# Tuning an antibody against a charged face of a glutaredoxin

This site asks an antibody to handle opposite charges and nonpolar surface at once. The target, a glutaredoxin family protein from Cystobacterineae, presents an acidic helix, loops carrying lysine and arginine, and a patch of leucine, proline and methionine. Burying its polar groups strips them of water, a cost that well-placed partners must repay.

Target sequence: MKVDIYSKPSCSLCDEAIDVVERVRARIPFELRIISILEDPAAMMAWRYDIPVVVMDGEPAFKHRVDEAAFEARLRRG

Starting Fv: VH: QVQLVQSGAEVKKPGASVKVSCKASGYTFTSHYMHWVRQAPGQGLEWMGYINTKRGETKYNEKFKGKATMTSDTSASTAYMELSSLRSDDTAVYYCARKDDYRSGYDYWGQGTTVTVSS VL: DIVMTQSPSTLSASVGDRVTITCKASQSVFDVLAWYQQKPGKAPKLLISDVSKLQSGVPSRFSGSGSGTEFTLTISSLQPDDFATYFCQQESGNPYTFGQGTKLEIK

Folding the sequences together gives this model.
Amino acid sequence: MKVDIYSKPSCSLCDEAIDVVERVRARIPFELRIISILEDPAAMMAWRYDIPVVVMDGEPAFKHRVDEAAFEARLRRG
Amino acid sequence: QVQLVQSGAEVKKPGASVKVSCKASGYTFTSHYMHWVRQAPGQGLEWMGYINTKRGETKYNEKFKGKATMTSDTSASTAYMELSSLRSDDTAVYYCARKDDYRSGYDYWGQGTTVTVSS
Amino acid sequence: DIVMTQSPSTLSASVGDRVTITCKASQSVFDVLAWYQQKPGKAPKLLISDVSKLQSGVPSRFSGSGSGTEFTLTISSLQPDDFATYFCQQESGNPYTFGQGTKLEIK
């Protein structure tokens, strides 16, 4: 499973989502990338006001906040 | 009401240090990053860096690395910036400013702290 | 560093005039661009975020436009309270640079 989190600098909501994802990652290993929309023009156009955006195996799964139980359940479905 | 109240003006000699405080009220201190901006006399604005008020993580404008040290005290809802090895060209007004997660710009600013460095 | 260049540096105008201040970025900053007003002895005040989004309490005579590398702040009918210095700022790339400022003087 590959997980990408689209974020930007000085974003407290982004930090919270990363905390949730990392907490689950401590129990269930997966590849994680943190991507700044300031370095990704396509993501800037698509998600500027939706960040943080959690993308799981190329599919957007969460926007703004991450429910830990829902994230873990999605990981287990594969 | 959101308010940022900074410590008072300081007069220092070259080589000294100064610690400016920025006390926040009217919002959850740890829910927003704090940025610092300076303005030398008669000049424009210069971004110095930010602090994650919850975690204490910082990012500096490279120009101020080694000069400025930003910290926060979550129990006091206060951000701090320390300037070391003061020189006359550190004379400026120093502002703290609150960052919104989504939109550009700083929606609330402290009143500014004047630091004057003279022999 | 992304250089933000404002023009003009100083502008003299009369009450009722339409004024335009420009801000050019040395590379694209997308729409991560803010405008501030600063009066002598006071902190900057955020007027406009994200190029064109007017802050609460800011008079509707203020507007912003542009994208990428070229941005404008317009005051449609200048009032005495608008005498101030205006700054643009980008937050697309570290360091988050300001323009050098435009001093608006009322005739």
């Amino acid at each position: 499973m590959k997980v990408d989190i689209y974020s930007k600098p000085s974003c407290s909501l982004c930090d919270e989502a990363i905390d949730v994802v990392e907490r689950v990652r401590a129990r269930i290993p997966f590849e994680l990338r943190i991507i700044s929309i300031l370095e990704d023009p396509a993501a800037m156009m698509a998600w500027r006001y939706d960040i943080p955006v959690v993308v799981m195996d190329g599919e957007p799964a969460f926007k703004h906040r991450v429910d830990e139980a829902a994230f873990e359940a999605r990981l287990r479905r594969g | 009401q959101v308010q940022l109240v900074q410590s008072g003006a300081e007069v220092k000699k070259p080589g000294a240090s100064v610690k400016v405080s920025c006390k926040a009220s009217g919002y959850t201190f740890t829910s927003h990053y704090m940025h610092w901006v300076r303005q030398a006399p008669g000049q424009g604005l210069e971004w110095m860096g930010y602090i994650n008020t919850k975690r204490g993580e910082t990012k500096y404008n490279e120009k101020f690395k080694g000069k400025a040290t930003m910290t926060s005290d979550t129990s006091a809802s206060t951000a701090y910036m320390e300037l070391s090895s003061l020189r006359s060209d550190d004379t400026a007004v120093y502002y703290c400013a609150r960052k919104d997660d989504y939109r550009s710009g700083y929606d609330y600013w402290g009143q500014g702290t004047t630091v004057t460095v003279s022999s | 560093d992304i250089v933000m260049t404002q023009s003009p540096s100083t502008l003299s105008a009369s009450v009722g005039d339409r004024v335009t201040i420009t801000c050019k970025a040395s590379q694209s900053v997308f729409d991560v661009l803010a405008w501030y007003q600063q009066k002598p002895g006071k902190a900057p005040k955020l007027l406009i975020s994200d190029v064109s989004k007017l802050q609460s309490g800011v008079p509707s005579r203020f507007s912003g436009s542009g994208s990428g590398t070229e941005f404008t702040l317009t005051i449609s009918s200048l009032q005495p309270d608008d005498f101030a210095t205006y700054f643009c700022q980008q937050e697309s790339g570290n360091p988050y640079t300001f323009g050098q400022g435009t001093k608006l003087e009322i005739k």

All structures here are computed, as is every verdict on whether binding rises, falls or holds; nothing is measured. HC and LC mark the antibody's heavy and light chains, each numbered sequentially rather than by an antibody scheme. Every mutant is compared with the parent, the best design up to that point.

## 1. HC H35L

HC H35, in CDR-H1, only grazes target S10. With leucine, predicted binding is reduced, and no reliable pose emerges. So light a contact hardly explains the loss, though the histidine may also support neighboring antibody side chains.

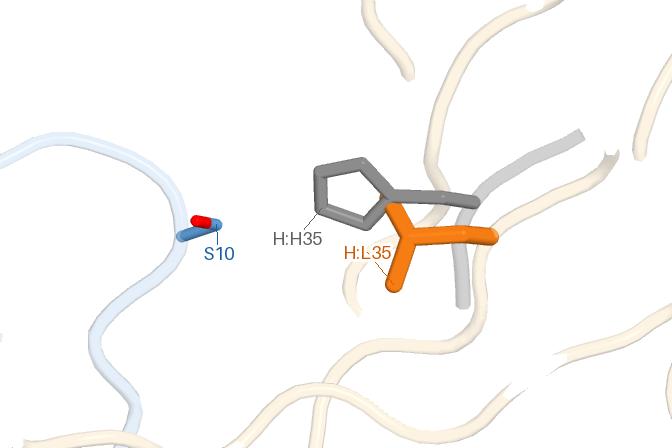
HC H35L beside target S10, with the old side chain gray, the new one orange and the target blue. Each close-up shows one of several predicted models, with close polar atoms joined by dashes; a bond that most other predictions lack is treated as absent in the text.

## 2. HC Y33T + LC K53M

HC Y33 lies against target S10, C11, S12 and D15 and hydrogen-bonds to D15, while LC K53 hydrogen-bonds to target Y49. The double mutant comes out behind in the prediction, and its placement is uncertain. Threonine probably cannot cover the ring's footprint, but either replacement could be responsible.

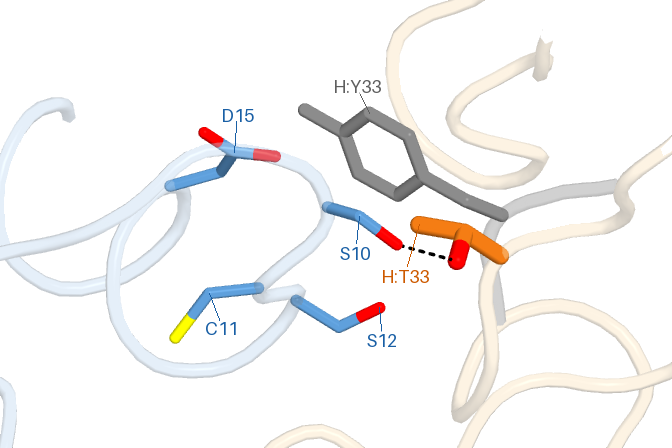
HC Y33T with target S10, C11, S12 and D15.

## 3. HC R55H

In CDR-H2, HC R55 forms a salt bridge with target D19 and a hydrogen bond to the backbone of target D15. Histidine is predicted to impair binding. There is no dependable pose to inspect, but a shorter, mostly neutral side chain seems a poor partner for an acidic helix.

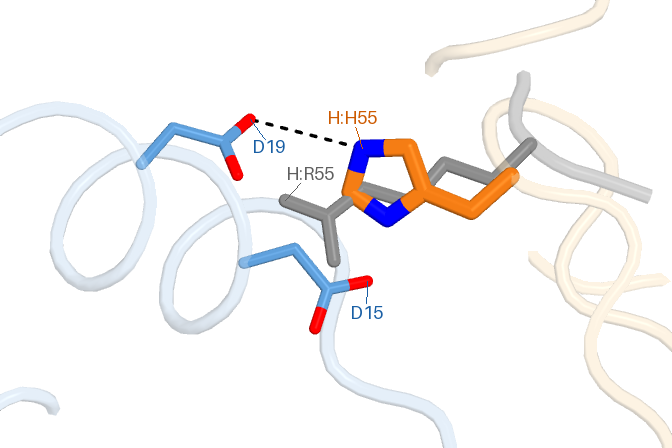
HC R55H with target D15 and D19.

## 4. LC S92M

LC S92, in CDR-L3, just brushes target L38. Predicted binding is essentially unchanged, so the parent stays. Methionine settles against target L38 and M44, and HC K99 is no longer close to the like-charged target K8. However, HC Y102 loses its packing against target Y49 and its hydrogen bond to the target I51 backbone, so gains and losses may cancel.

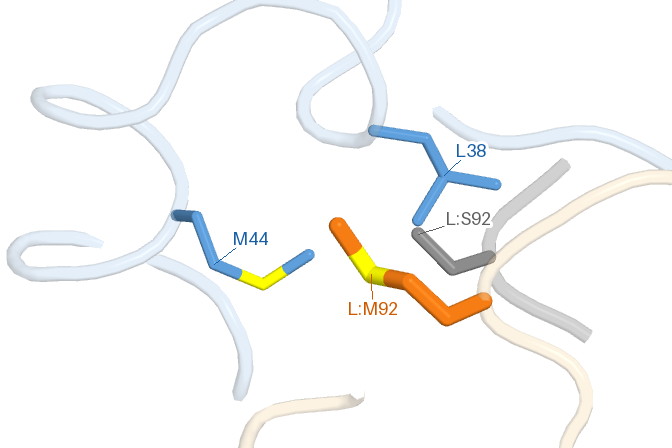
LC S92M with target L38 and M44.

## 5. HC Y102R

HC Y102, in CDR-H3, nestles among target L13, Y49 and I51, hydrogen-bonding to the I51 backbone and to target H64. Predicted affinity decreases with arginine, and the complex has no well-defined arrangement. This niche likely favors a ring with a polar tip over a flexible cation that is costly to bury.

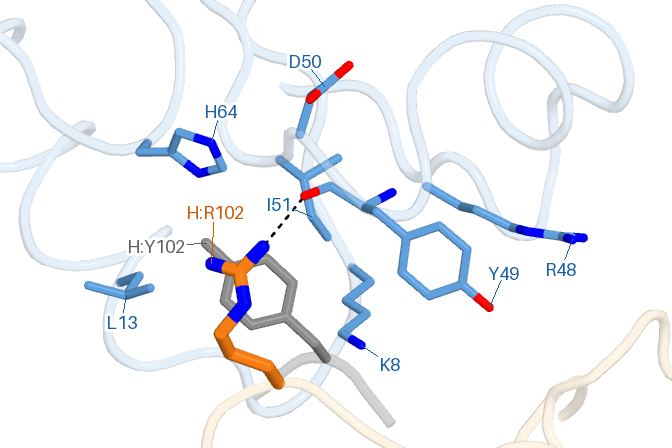
HC Y102R among target residues including L13, Y49, I51 and H64.

## 6. HC R55S

Serine now replaces the arginine that engages target D15 and D19. The replacement is expected to hurt, and it yields no trustworthy pose. Serine can hydrogen-bond, but like histidine it presumably lacks the reach and charge needed here.

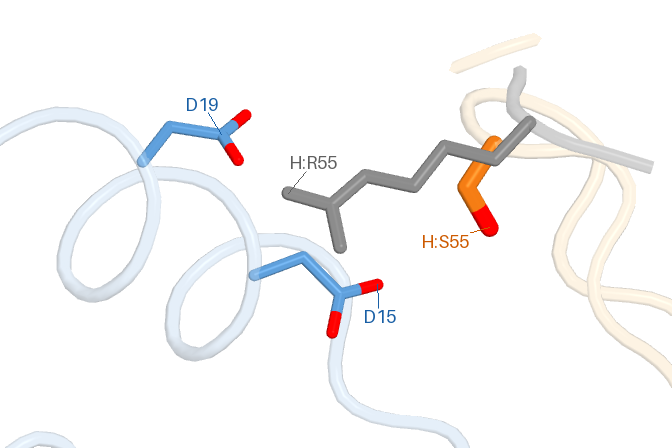
HC R55S laid onto the parent's pose, with target D15 and D19.

## 7. HC D101H

HC D101 rests against target C11 and S12 and hydrogen-bonds to the backbone of target S12 and L13, while its own backbone bonds to target K8. Histidine reduces predicted binding and leaves the pose unresolved. Target S12 and L13 begin a helix, where exposed backbone amides welcome a small anion; histidine probably cannot provide that cap.

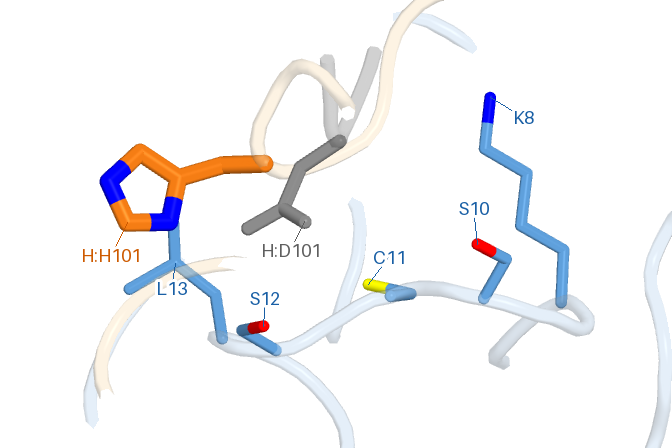
HC D101H with target K8, S10, C11, S12 and L13.

## 8. LC D31I

LC D31, in CDR-L1, holds target R48 through a salt bridge and a backbone hydrogen bond. Predicted binding is improved, and this mutant becomes the parent.

Isoleucine gives up both bonds and lies against R48 instead. The HC Y102 backbone gains a hydrogen bond to that arginine, while LC K53 loses its bond to target Y49. Arginine has a nonpolar stem, and with LC D50 already pairing with its charge, packing may be worth more here than another salt bridge.

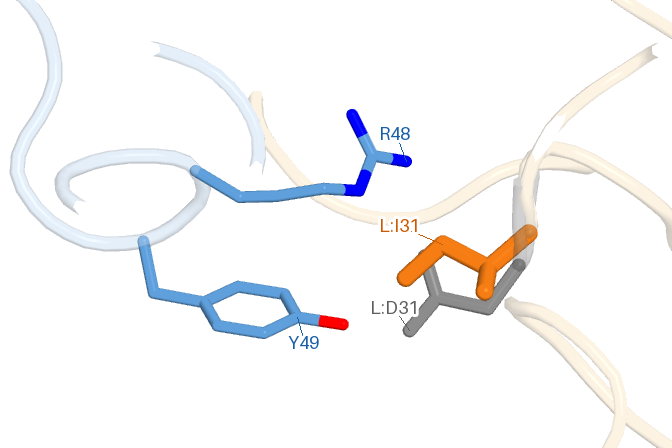
LC D31I with target R48 and Y49.

## 9. HC R55F

Phenylalanine puts a large ring in place of the arginine facing target D15 and D19. It comes out behind in the prediction, without a settled pose. Three quite different replacements now suggest that this position depends on a long, positively charged side chain.

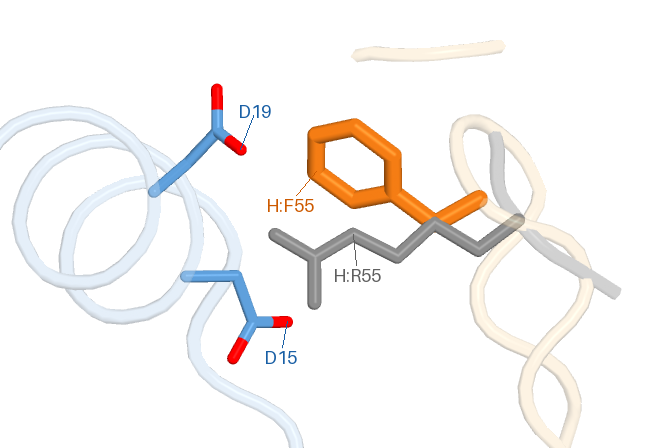
HC R55F with target D15 and D19.

## 10. HC E57R + LC S92M

HC E57, in CDR-H2, makes no persistent contact with the target, and LC S92 only skims target L38. Predicted affinity increases greatly, and both replacements are carried forward.

LC M92 packs against L38, while HC R57 still has no steady partner. Elsewhere, HC K54 and R55 gain salt bridges to target E16, and HC H35 gains a hydrogen bond to target S10. Reversing the charge may help CDR-H2 approach the acidic helix. LC S92M alone is neutral in an earlier parent, which points to HC E57R or the combination, but the arginine is never tested alone.

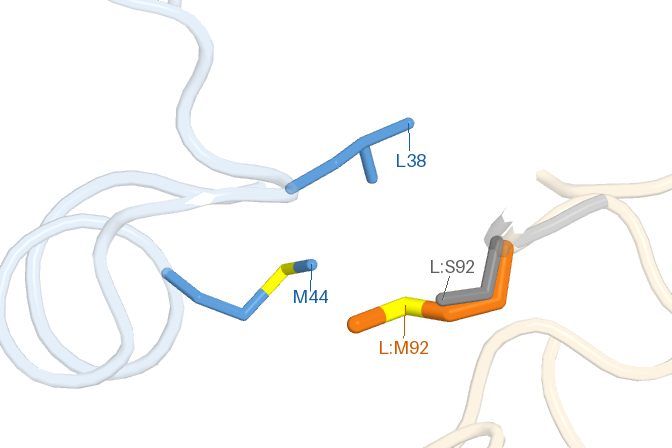
LC S92M with target L38 and M44.

## 11. HC D101H

Histidine again replaces the aspartate at the backbone of target S12 and L13, this time in the updated parent. Predicted binding is sharply reduced, and no convincing pose results. The gains elsewhere apparently cannot make up for losing the helix cap.

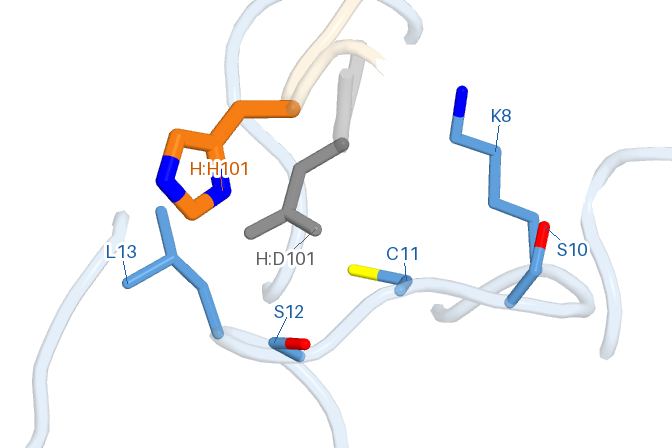
HC D101H beside target K8 and S10 through L13.

## 12. HC D101I

The same aspartate, which also touches target K8 and C11, becomes isoleucine. This mutant falls far behind in the prediction and cannot be placed reliably. A hydrocarbon side chain accepts no hydrogen bonds, which supports the idea that the carboxylate matters more than filling the space.

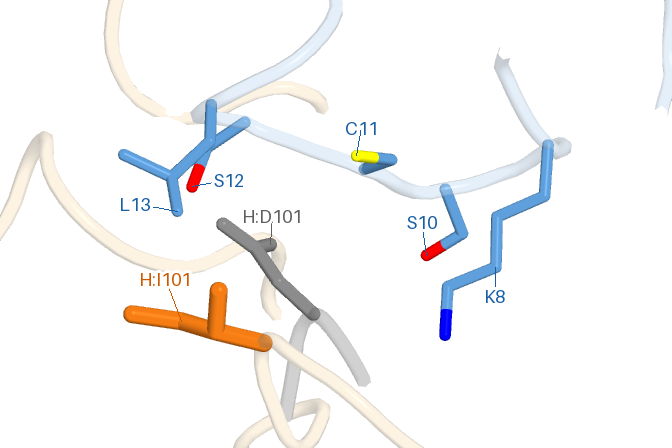
HC D101I beside target K8 and S10 through L13.

## 13. HC S104D

HC S104, in CDR-H3, makes only glancing contact with target R48. Aspartate is predicted to improve binding greatly and joins the parent.

It forms a salt bridge with R48, which also gains packing from LC D50 and a hydrogen bond from the LC I31 backbone. The HC Y102 backbone switches its bond from target R48 to target K8. The added charge plausibly holds the arginine where both chains can engage it.

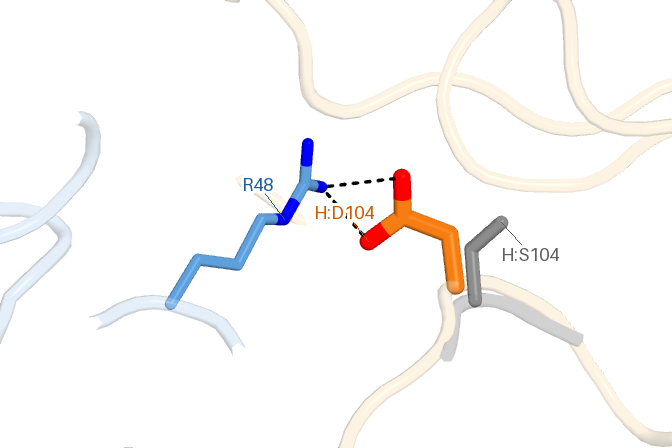
HC S104D with target R48.

## 14. LC F30Y + LC D50E

LC F30 covers target P41, M44 and M45. LC D50 sits against target R48 and Y49, with a salt bridge to the first and a hydrogen bond to the second. Together, the replacements are expected to hurt.

Glutamate keeps the aspartate's contacts, but tyrosine retains only P41. LC I31 loses its backbone bond to R48, and the HC Y102 backbone returns from target K8 to R48. The hydroxyl may suit the methionine patch poorly, or the longer acid may shift the arginine; this mutant cannot separate the two.

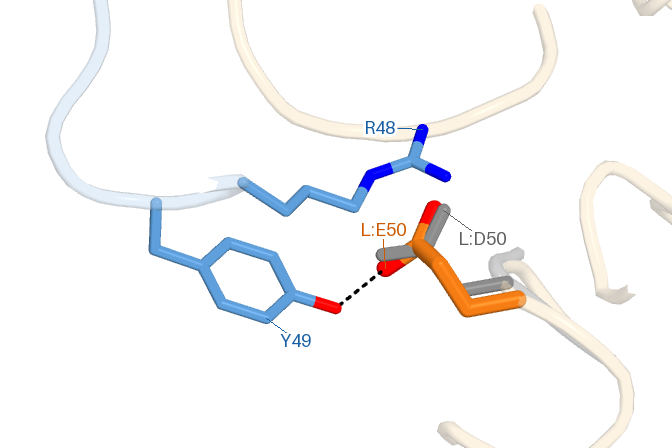
LC D50E with target R48 and Y49.

## 15. HC T30E + HC S31Y

HC T30 lightly touches target S12, and HC S31 hydrogen-bonds to it through the antibody backbone. Predicted binding is about the same, and the parent is retained. Both contacts persist, probably because neither depends much on the side chain.

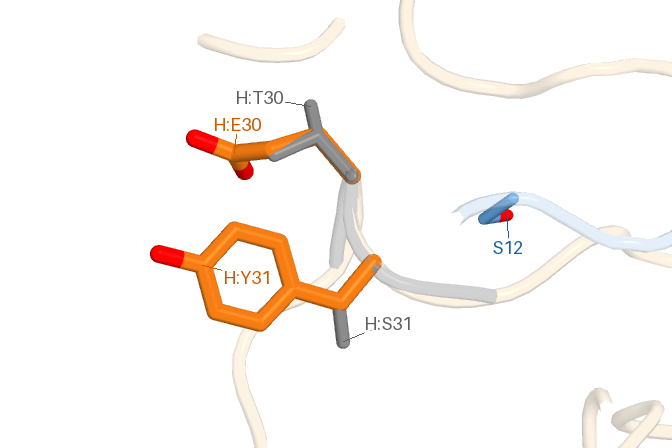
HC T30E + HC S31Y with target S12.

## 16. HC D104S + LC I31L

HC D104 pairs with target R48, while LC I31 packs against target M44 and R48 and makes a backbone hydrogen bond to the latter. Predicted affinity decreases steeply.

Serine scarcely reaches R48, and leucine makes no lasting contact. LC D50 stops packing against the arginine, and the bonds from HC H35 to target S10 and HC Y102 to target K8 disappear. Mutant 13 suggests that the lost salt bridge matters, though leucine's different branching may contribute too.

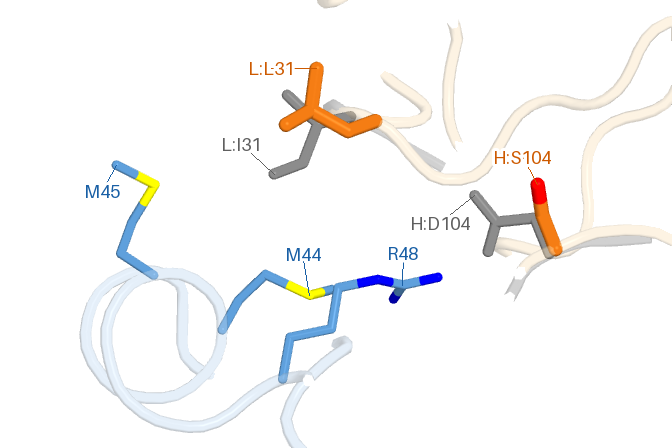
HC D104S + LC I31L with target M44, M45 and R48.

## The best design and what the target wants

Mutant 13 is the best overall, far ahead of the start in predicted binding and with a confidently modelled interface. It carries HC E57R + HC S104D + LC D31I + LC S92M.

Final Fv: VH: QVQLVQSGAEVKKPGASVKVSCKASGYTFTSHYMHWVRQAPGQGLEWMGYINTKRGRTKYNEKFKGKATMTSDTSASTAYMELSSLRSDDTAVYYCARKDDYRDGYDYWGQGTTVTVSS VL: DIVMTQSPSTLSASVGDRVTITCKASQSVFIVLAWYQQKPGKAPKLLISDVSKLQSGVPSRFSGSGSGTEFTLTISSLQPDDFATYFCQQEMGNPYTFGQGTKLEIK

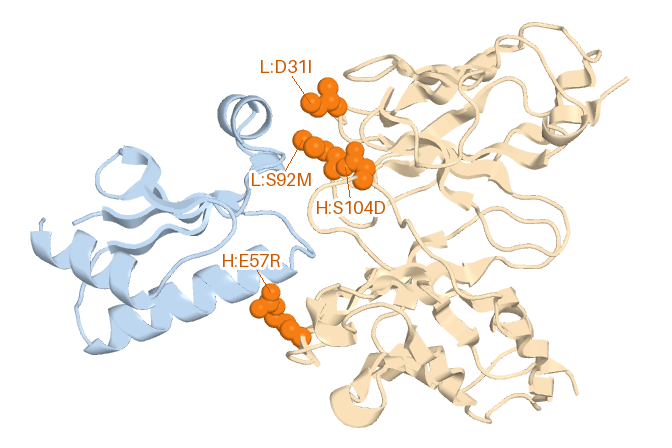
The whole final complex, with the target pale blue, the antibody pale orange and side chains that differ from the start as orange spheres.

At the center of the site, the predictions favor a small acid at HC 101 to cap the helix at target S12 and L13, and tyrosine at HC 102 to combine packing with hydrogen bonds. HC Y33 appears to play a similar dual role, and histidine is preferred to leucine at HC 35.

Around that center, they favor charge matched locally. The acidic helix suits a positive CDR-H2, with arginine at HC 55, lysine at HC 54 and probably arginine at HC 57. Target R48 suits acids at HC 104 and LC 50 but isoleucine at LC 31, so the position of a charge matters as well as its sign. LC F30 and M92 cover the nonpolar patch, although neither has a predicted benefit shown in isolation.

The predictions argue against replacing the capping aspartate, removing the charge at HC 55 or putting arginine in the niche of HC Y102. Even conservative replacements around target R48 and the neighboring methionines deserve caution, whereas HC 30 and 31 appear tolerant.